A proline stiffens a surface loop of the target, the tail-completion protein from unclassified Caudoviricetes. That loop, together with nearby loops and helices, forms the site for a 67-residue minibinder.

Target sequence, possibly one domain of the protein: MSVYTDVIAMLNDTLSVPVFSDYVPETETSGAVALQEVSPDVATRILDGSKHGHTDVFRVTIVAASTTVVEGVIDELEALDNTQYGQFSKIYGQKILMEPKNAQQPVRRAWYDLTLKR

Starting binder: GPKYVFTKEEKLAGVRNILNRPNLSDEEKQAKIIIFLAMVIASAGGTATEEELEAEAEELKEEVKKQ

Co-folded model of the target and the binder:
Amino acid sequence: MSVYTDVIAMLNDTLSVPVFSDYVPETETSGAVALQEVSPDVATRILDGSKHGHTDVFRVTIVAASTTVVEGVIDELEALDNTQYGQFSKIYGQKILMEPKNAQQPVRRAWYDLTLKR
Amino acid sequence: GPKYVFTKEEKLAGVRNILNRPNLSDEEKQAKIIIFLAMVIASAGGTATEEELEAEAEELKEEVKKQ
């Protein structure tokens, strides 16, 4: 099972809104997230130069018509911070940015990064 | 921020999504439905008791089953 597929499963177990790959469809106005890989797998090197431990970074894009829903999704994601899931021995979460509402796009967006150690 | 009032169709879609999740128990699905509906009510600027949320959850789950 791929790292990407495991992150999707984790989000489906955690969140109260739909989870999509790559982007949230334009028809979704009530709240949803999309998952993108930001950084490929990076292994930690030890003193002899060998690889030990792996880190992946994924970005969760949150889209909703209401700031309240965006904040609620962030609260659910924060529950993953400093926890474990499946192959991930440690998860760190970080809120990145909240985009202001735009007249041509009646939704609000936020980004939340998950750093996954395995 | 600005208030947003969910339509019944949006509520049904949200509940349907949670009910269709793989690997969650009925208890886990119920908990997520309650959280979802709490966000829906708060988004409109309101509040609800746990009993009110549970009643709406049952109503929406029944309606999803009829579809």

All structures and outcomes here are computed by a structural model, so they are plausible but untested. Each candidate is made from, and compared with, the best design so far, called the incumbent.

At the start, binder Arg21 hydrogen-bonds to the backbone of target Asn12, Leu15 and Val17, and binder Lys32 to that of target Asp13 and Thr14. The proline, target Pro18, lies against the binder's first helix.

What happens with E10H in the binder's first helix, plus I35H and S43N in its second?

Prediction: The candidate is far less likely to bind, by the model. In the incumbent, binder Glu10 hydrogen-bonds to target Thr29 and binder Ser43 to target Ser66, while binder Ile35 only grazes the surface. The candidate cannot be placed reliably. Disturbing those bonds may be responsible, but no mutation can be singled out.

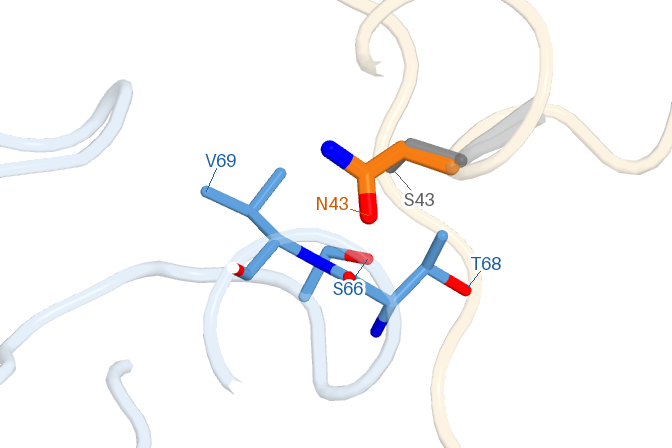
S43N overlaid on the incumbent's pose, with the old side chain gray, the new one orange, and target Ser66, Thr68 and Val69 blue. In every panel, a dashed line is a polar contact in that particular model; only those that persist from model to model count as bonds in the text.

How does the binder fare with E10P, N23E and A42Y?

Prediction: It is predicted to bind much worse, with no dependable arrangement on the target. Binder Asn23, in a loop, and Ala42, in the second helix, originally just brush target Asp13 and Thr68, respectively. Proline removes the hydrogen bond to target Thr29, the new glutamate may repel Asp13, and tyrosine may crowd Thr68.

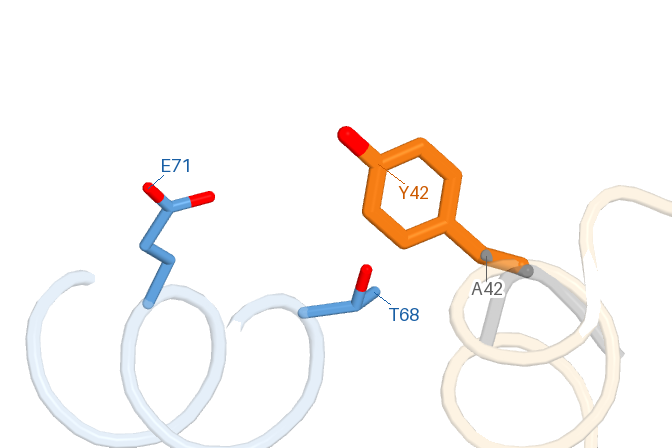
A42Y laid onto the incumbent's pose, with target Thr68 and Glu71.

What follows from the loop mutations P2G, F6V and L24I?

Prediction: The set is predicted to be severely damaging. Beforehand, binder Phe6 rests on target Ser30 and Val69, binder Leu24 meets target Asp13, and binder Pro2 makes little contact. Afterwards, the binder's position is uncertain. Valine may be too short to replace the aromatic ring, though the other mutations could also contribute.

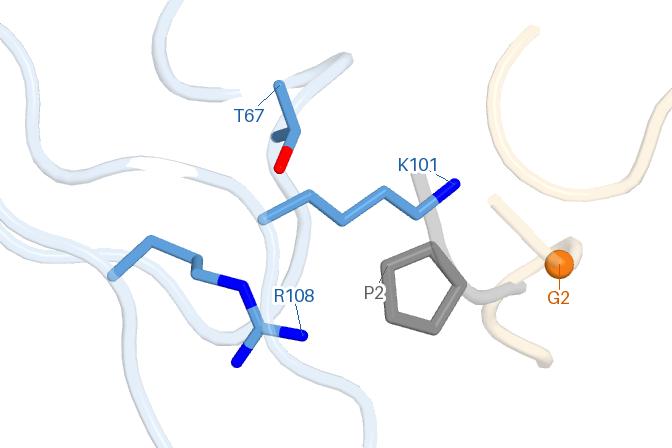
P2G, shown with target Thr67, Lys101 and Arg108.

What does N17I do in the first helix?

Prediction: Binding becomes much less likely, by the model. Binder Asn17 lies against target Pro18, whereas the isoleucine version finds no convincing fit. A hydrophobic side chain might seem a natural partner for proline, but isoleucine branches close to the backbone and may have an unsuitable shape here.

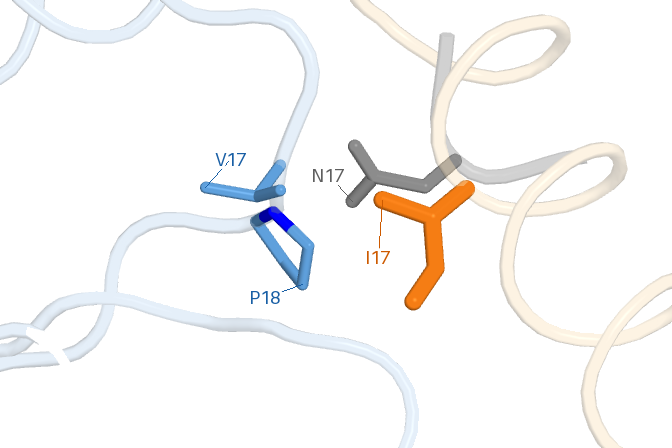
N17I beside target Val17 and Pro18.

How does F6W, in the binder's opening loop, compare?

Prediction: This candidate is predicted to bind far worse. The model no longer settles on a complex once tryptophan replaces the ring touching target Ser30 and Val69. Both side chains are aromatic, which suggests that this spot selects for size and shape as well.

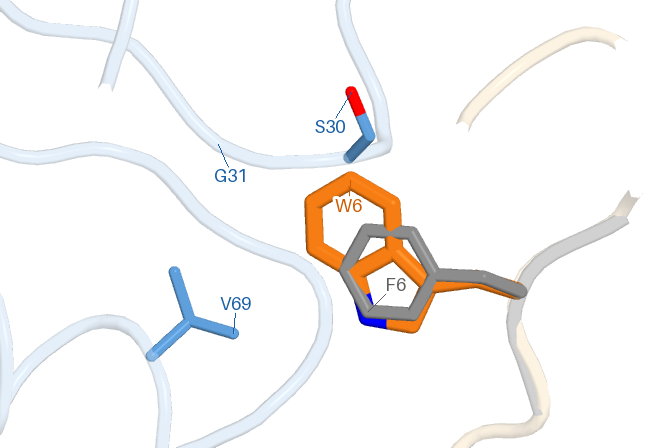
F6W superimposed on the incumbent's pose, with target Ser30, Gly31 and Val69.

What is the effect of L24F, in the loop between the first two helices?

Prediction: The mutation is predicted to be highly damaging. Binder Leu24 leans on target Asp13, and with phenylalanine there is no trustworthy placement. A rigid, flat ring may fit poorly beside this acidic side chain.

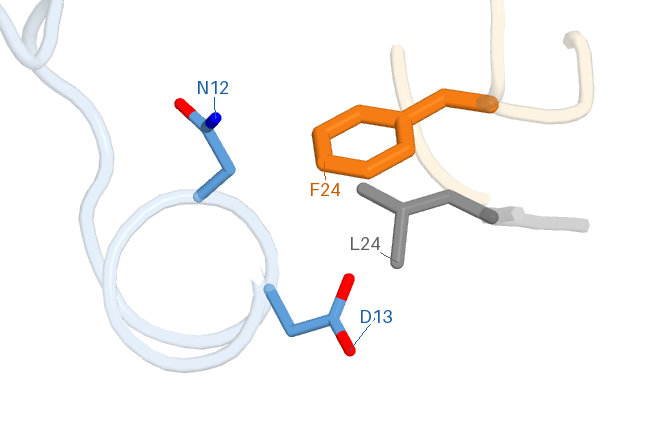
L24F near target Asn12 and Asp13.

What does F36W do in the second helix?

Prediction: The candidate is predicted to bind far better, and it becomes the incumbent. Binder Phe36 hardly reaches target Ser16, but Trp36 packs against target Val17. The larger ring probably fills spare room beside a hydrophobic side chain. The gain comes even though binder Glu10 loses its hydrogen bond to target Thr29 and binder Lys32 its packing against target Asp13.

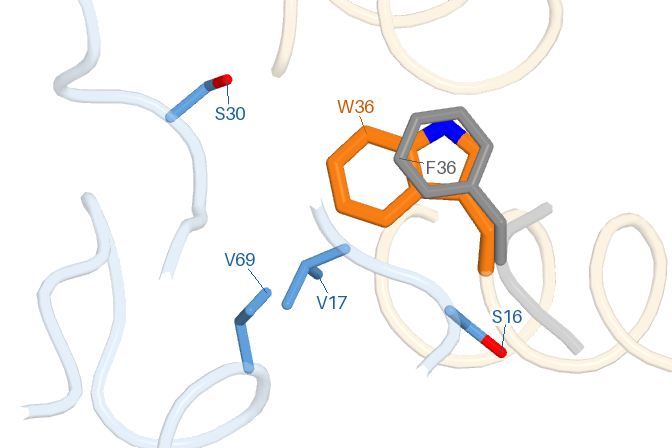
F36W among target Ser16, Val17, Ser30 and Val69.

With Trp36 carried forward, how does E10Q fare?

Prediction: It is much less likely to bind, by the model. Binder Glu10 now simply rests against target Ser30, yet the similarly sized, neutral glutamine leaves the complex unresolved. The charge may matter, perhaps within the binder itself, but the contact alone does not explain the result.

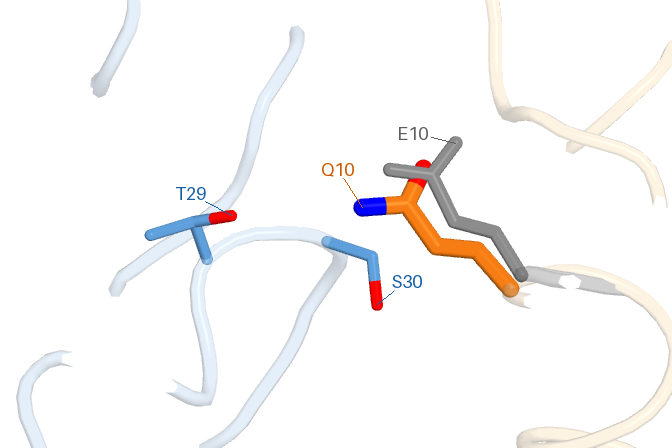
E10Q laid onto the incumbent's pose, with target Thr29 and Ser30.

What comes of combining the helix mutations E10L, K32N and A42Y?

Prediction: Together they are predicted to be very damaging, and no reliable interface emerges. In the incumbent, binder Lys32 hydrogen-bonds to the backbone of target Asp13 and Thr14 and lies along Thr14, Leu15 and Ser16. Asparagine is probably too short to do the same. Losing the charge at binder position 10 or adding bulk at position 42 could also hurt.

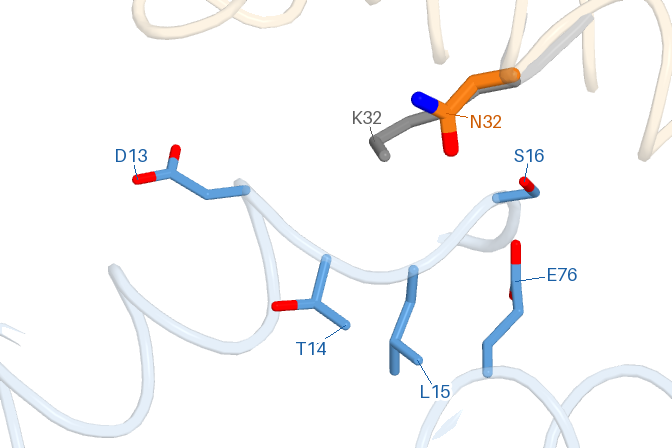
K32N overlaid on the incumbent's pose, with target Asp13, Thr14, Leu15 and Ser16.

What happens with K65R in the third helix?

Prediction: The mutation is predicted to be tolerated, with essentially no change, and the incumbent stays. Neither lysine nor arginine makes lasting contact with the target. Keeping a positive charge away from the interface presumably disturbs little.

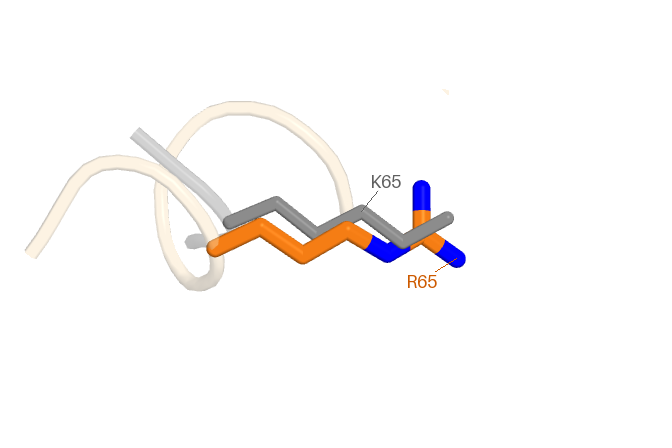
K65R, with no target residue close enough to be drawn.

How do Y4Q, L24F and K32W act together?

Prediction: This binder is predicted to bind much worse, and its placement is unclear. It gives up the ring of binder Tyr4, which covers target Ala65, and the amine of binder Lys32, which bonds to the target backbone. L24F is already damaging alone in the starting design, so the cost of the other mutations is unknown.

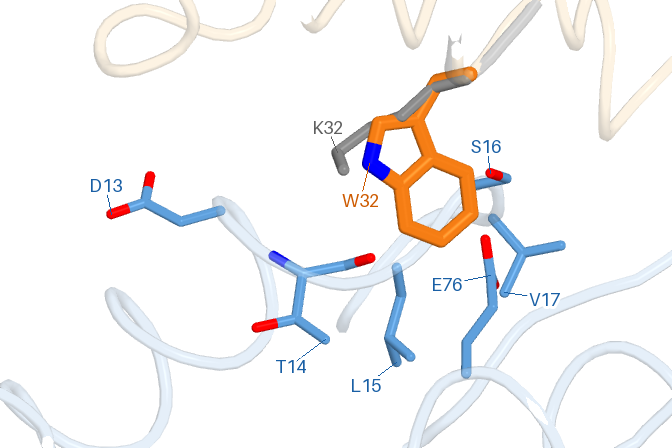
K32W superimposed on the incumbent's pose, with target Asp13 through Val17 and Glu76.

What is the result of E10D, I18L and L24P?

Prediction: By the model, binding is far less likely. Binder Glu10, Ile18 and Leu24 touch target Ser30, Ser16 and Asp13, respectively, but their replacements yield no credible complex. Aspartate shortens the reach, leucine moves a branch point and proline restricts the loop. Any of these could upset a close fit.

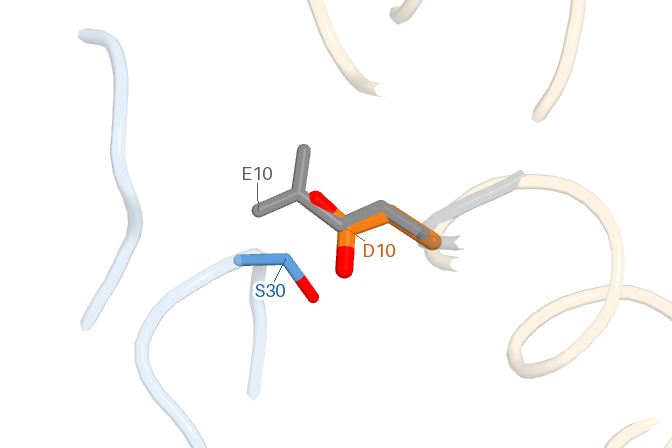
E10D laid onto the incumbent's pose, with target Ser30.

What about P2Y, F6S and E10Q, near the binder's amino terminus?

Prediction: The combination is predicted to be strongly damaging, leaving the binding geometry undefined. Binder Phe6 now spans target Ser30, Ala65 and Val69, a surface that a small, polar serine is unlikely to cover, while binder Pro2 only skims target Arg108. However, E10Q alone is enough for a large predicted loss.

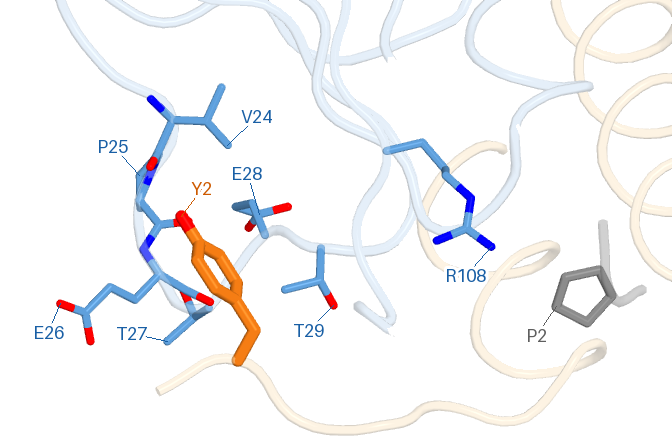
P2Y overlaid on the incumbent's pose, with target Val24 through Thr29 and Arg108.

What follows from L12K and G14P in the first helix, plus S43A in the second?

Prediction: The set is predicted to be advantageous, and all three mutations join Trp36 in the incumbent. Binder Pro14 meets target Pro18, where glycine makes no stable contact. Binder Ala43 trades serine's hydrogen bond to target Ser66 for packing against target Thr68, and binder position 12 stays off the interface.

Elsewhere, binder Trp36 gains contact with target Val69 and binder Met39 with target Glu76, while binder Lys32 leaves target Leu15. Proline often disrupts helices, but the added nonpolar packing may outweigh any strain. The credit cannot be assigned to one mutation.

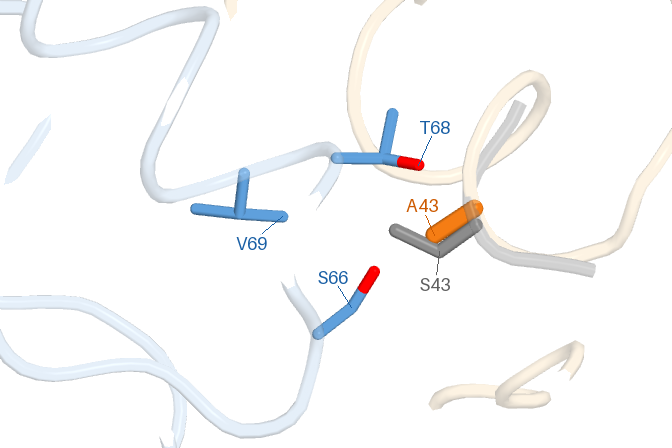
S43A beside target Ser66, Thr68 and Val69.

How does M39V, in the second helix, compare with this incumbent?

Prediction: It is predicted to bind far worse. Binder Met39 stretches along a target helix, touching Val69, Gly72 and Glu76, and with valine the model cannot position the binder with any certainty. Glycine leaves a hollow on a helix surface, which flexible methionine can probably reach into and short, branched valine cannot.

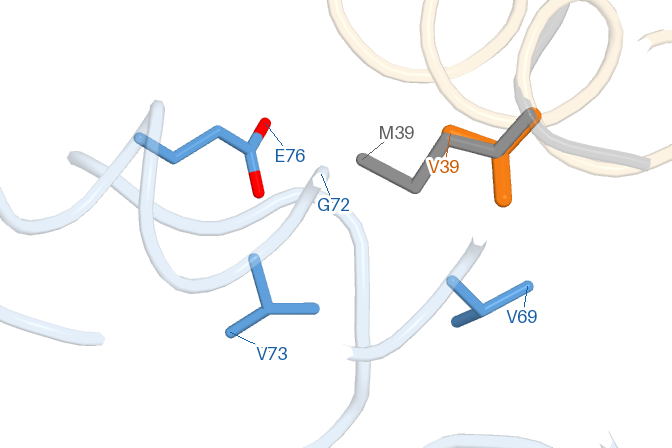
M39V laid onto the incumbent's pose, with target Val69, Gly72, Val73 and Glu76.

What does P14V do in the first helix?

Prediction: The candidate is much less likely to bind, by the model, so proline stays. Binder Val14 loses the contact with target Pro18 and only brushes target Ser16 and Ser30. Binder Phe6 also leaves target Ala65, binder Glu10 leaves target Ser30, and the backbone of binder Lys32 loses its hydrogen bond to target Ser16.

New hydrogen bonds, from binder Glu10 to target Thr29 and from binder Trp36 to the backbone of target Ser30, do not compensate. This suggests that the proline helps seat the whole interface.

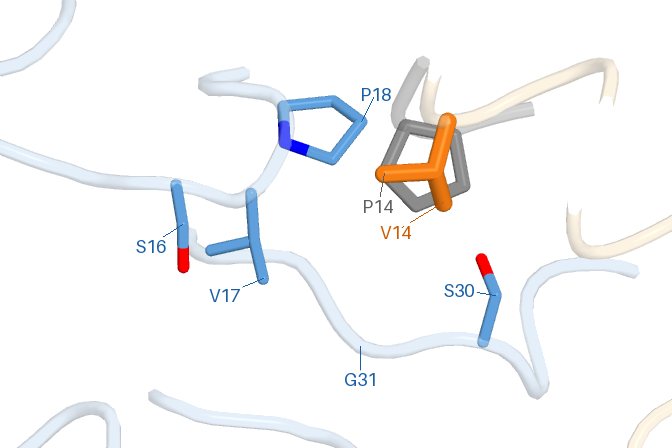
P14V with target Ser16, Val17, Pro18, Ser30 and Gly31.

The best design overall carries L12K, G14P, F36W and S43A. It is predicted to bind far better than the start, and its interface is modelled with confidence.

Final binder: GPKYVFTKEEKKAPVRNILNRPNLSDEEKQAKIIIWLAMVIAAAGGTATEEELEAEAEELKEEVKKQ

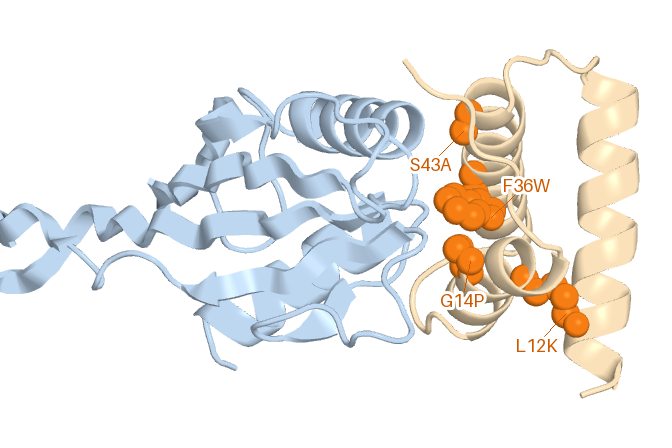
The whole final complex, with the target pale blue, the binder pale orange and the side chains that differ from the start as orange spheres.

For this target, the predictions favor backbone hydrogen bonds combined with closely fitted packing. Long, basic side chains at binder Arg21 and Lys32 bond to the target backbone between Asn12 and Val17, while binder Ile18, Leu24 and Ile35 rest along the same stretch. Binder position 36 favors a large tryptophan ring against target Val17 and Val69, position 39 a flexible methionine over target Gly72, and position 6 a phenylalanine-sized ring. Binder Pro14 and Asn17 suit target Pro18, and binder position 10 favors glutamate. Binder Tyr4 on target Ala65 and a small Ala43 on target Thr68 complete the interface, though neither is tested alone.

The predictions argue against larger rings at binder positions 6 and 24, side chains branched near the backbone at 14, 17 and 39, and neutralizing position 10. They also give little reason to pursue hydrogen bonds to target Thr29 or Ser66 at the expense of packing, since the best design has neither.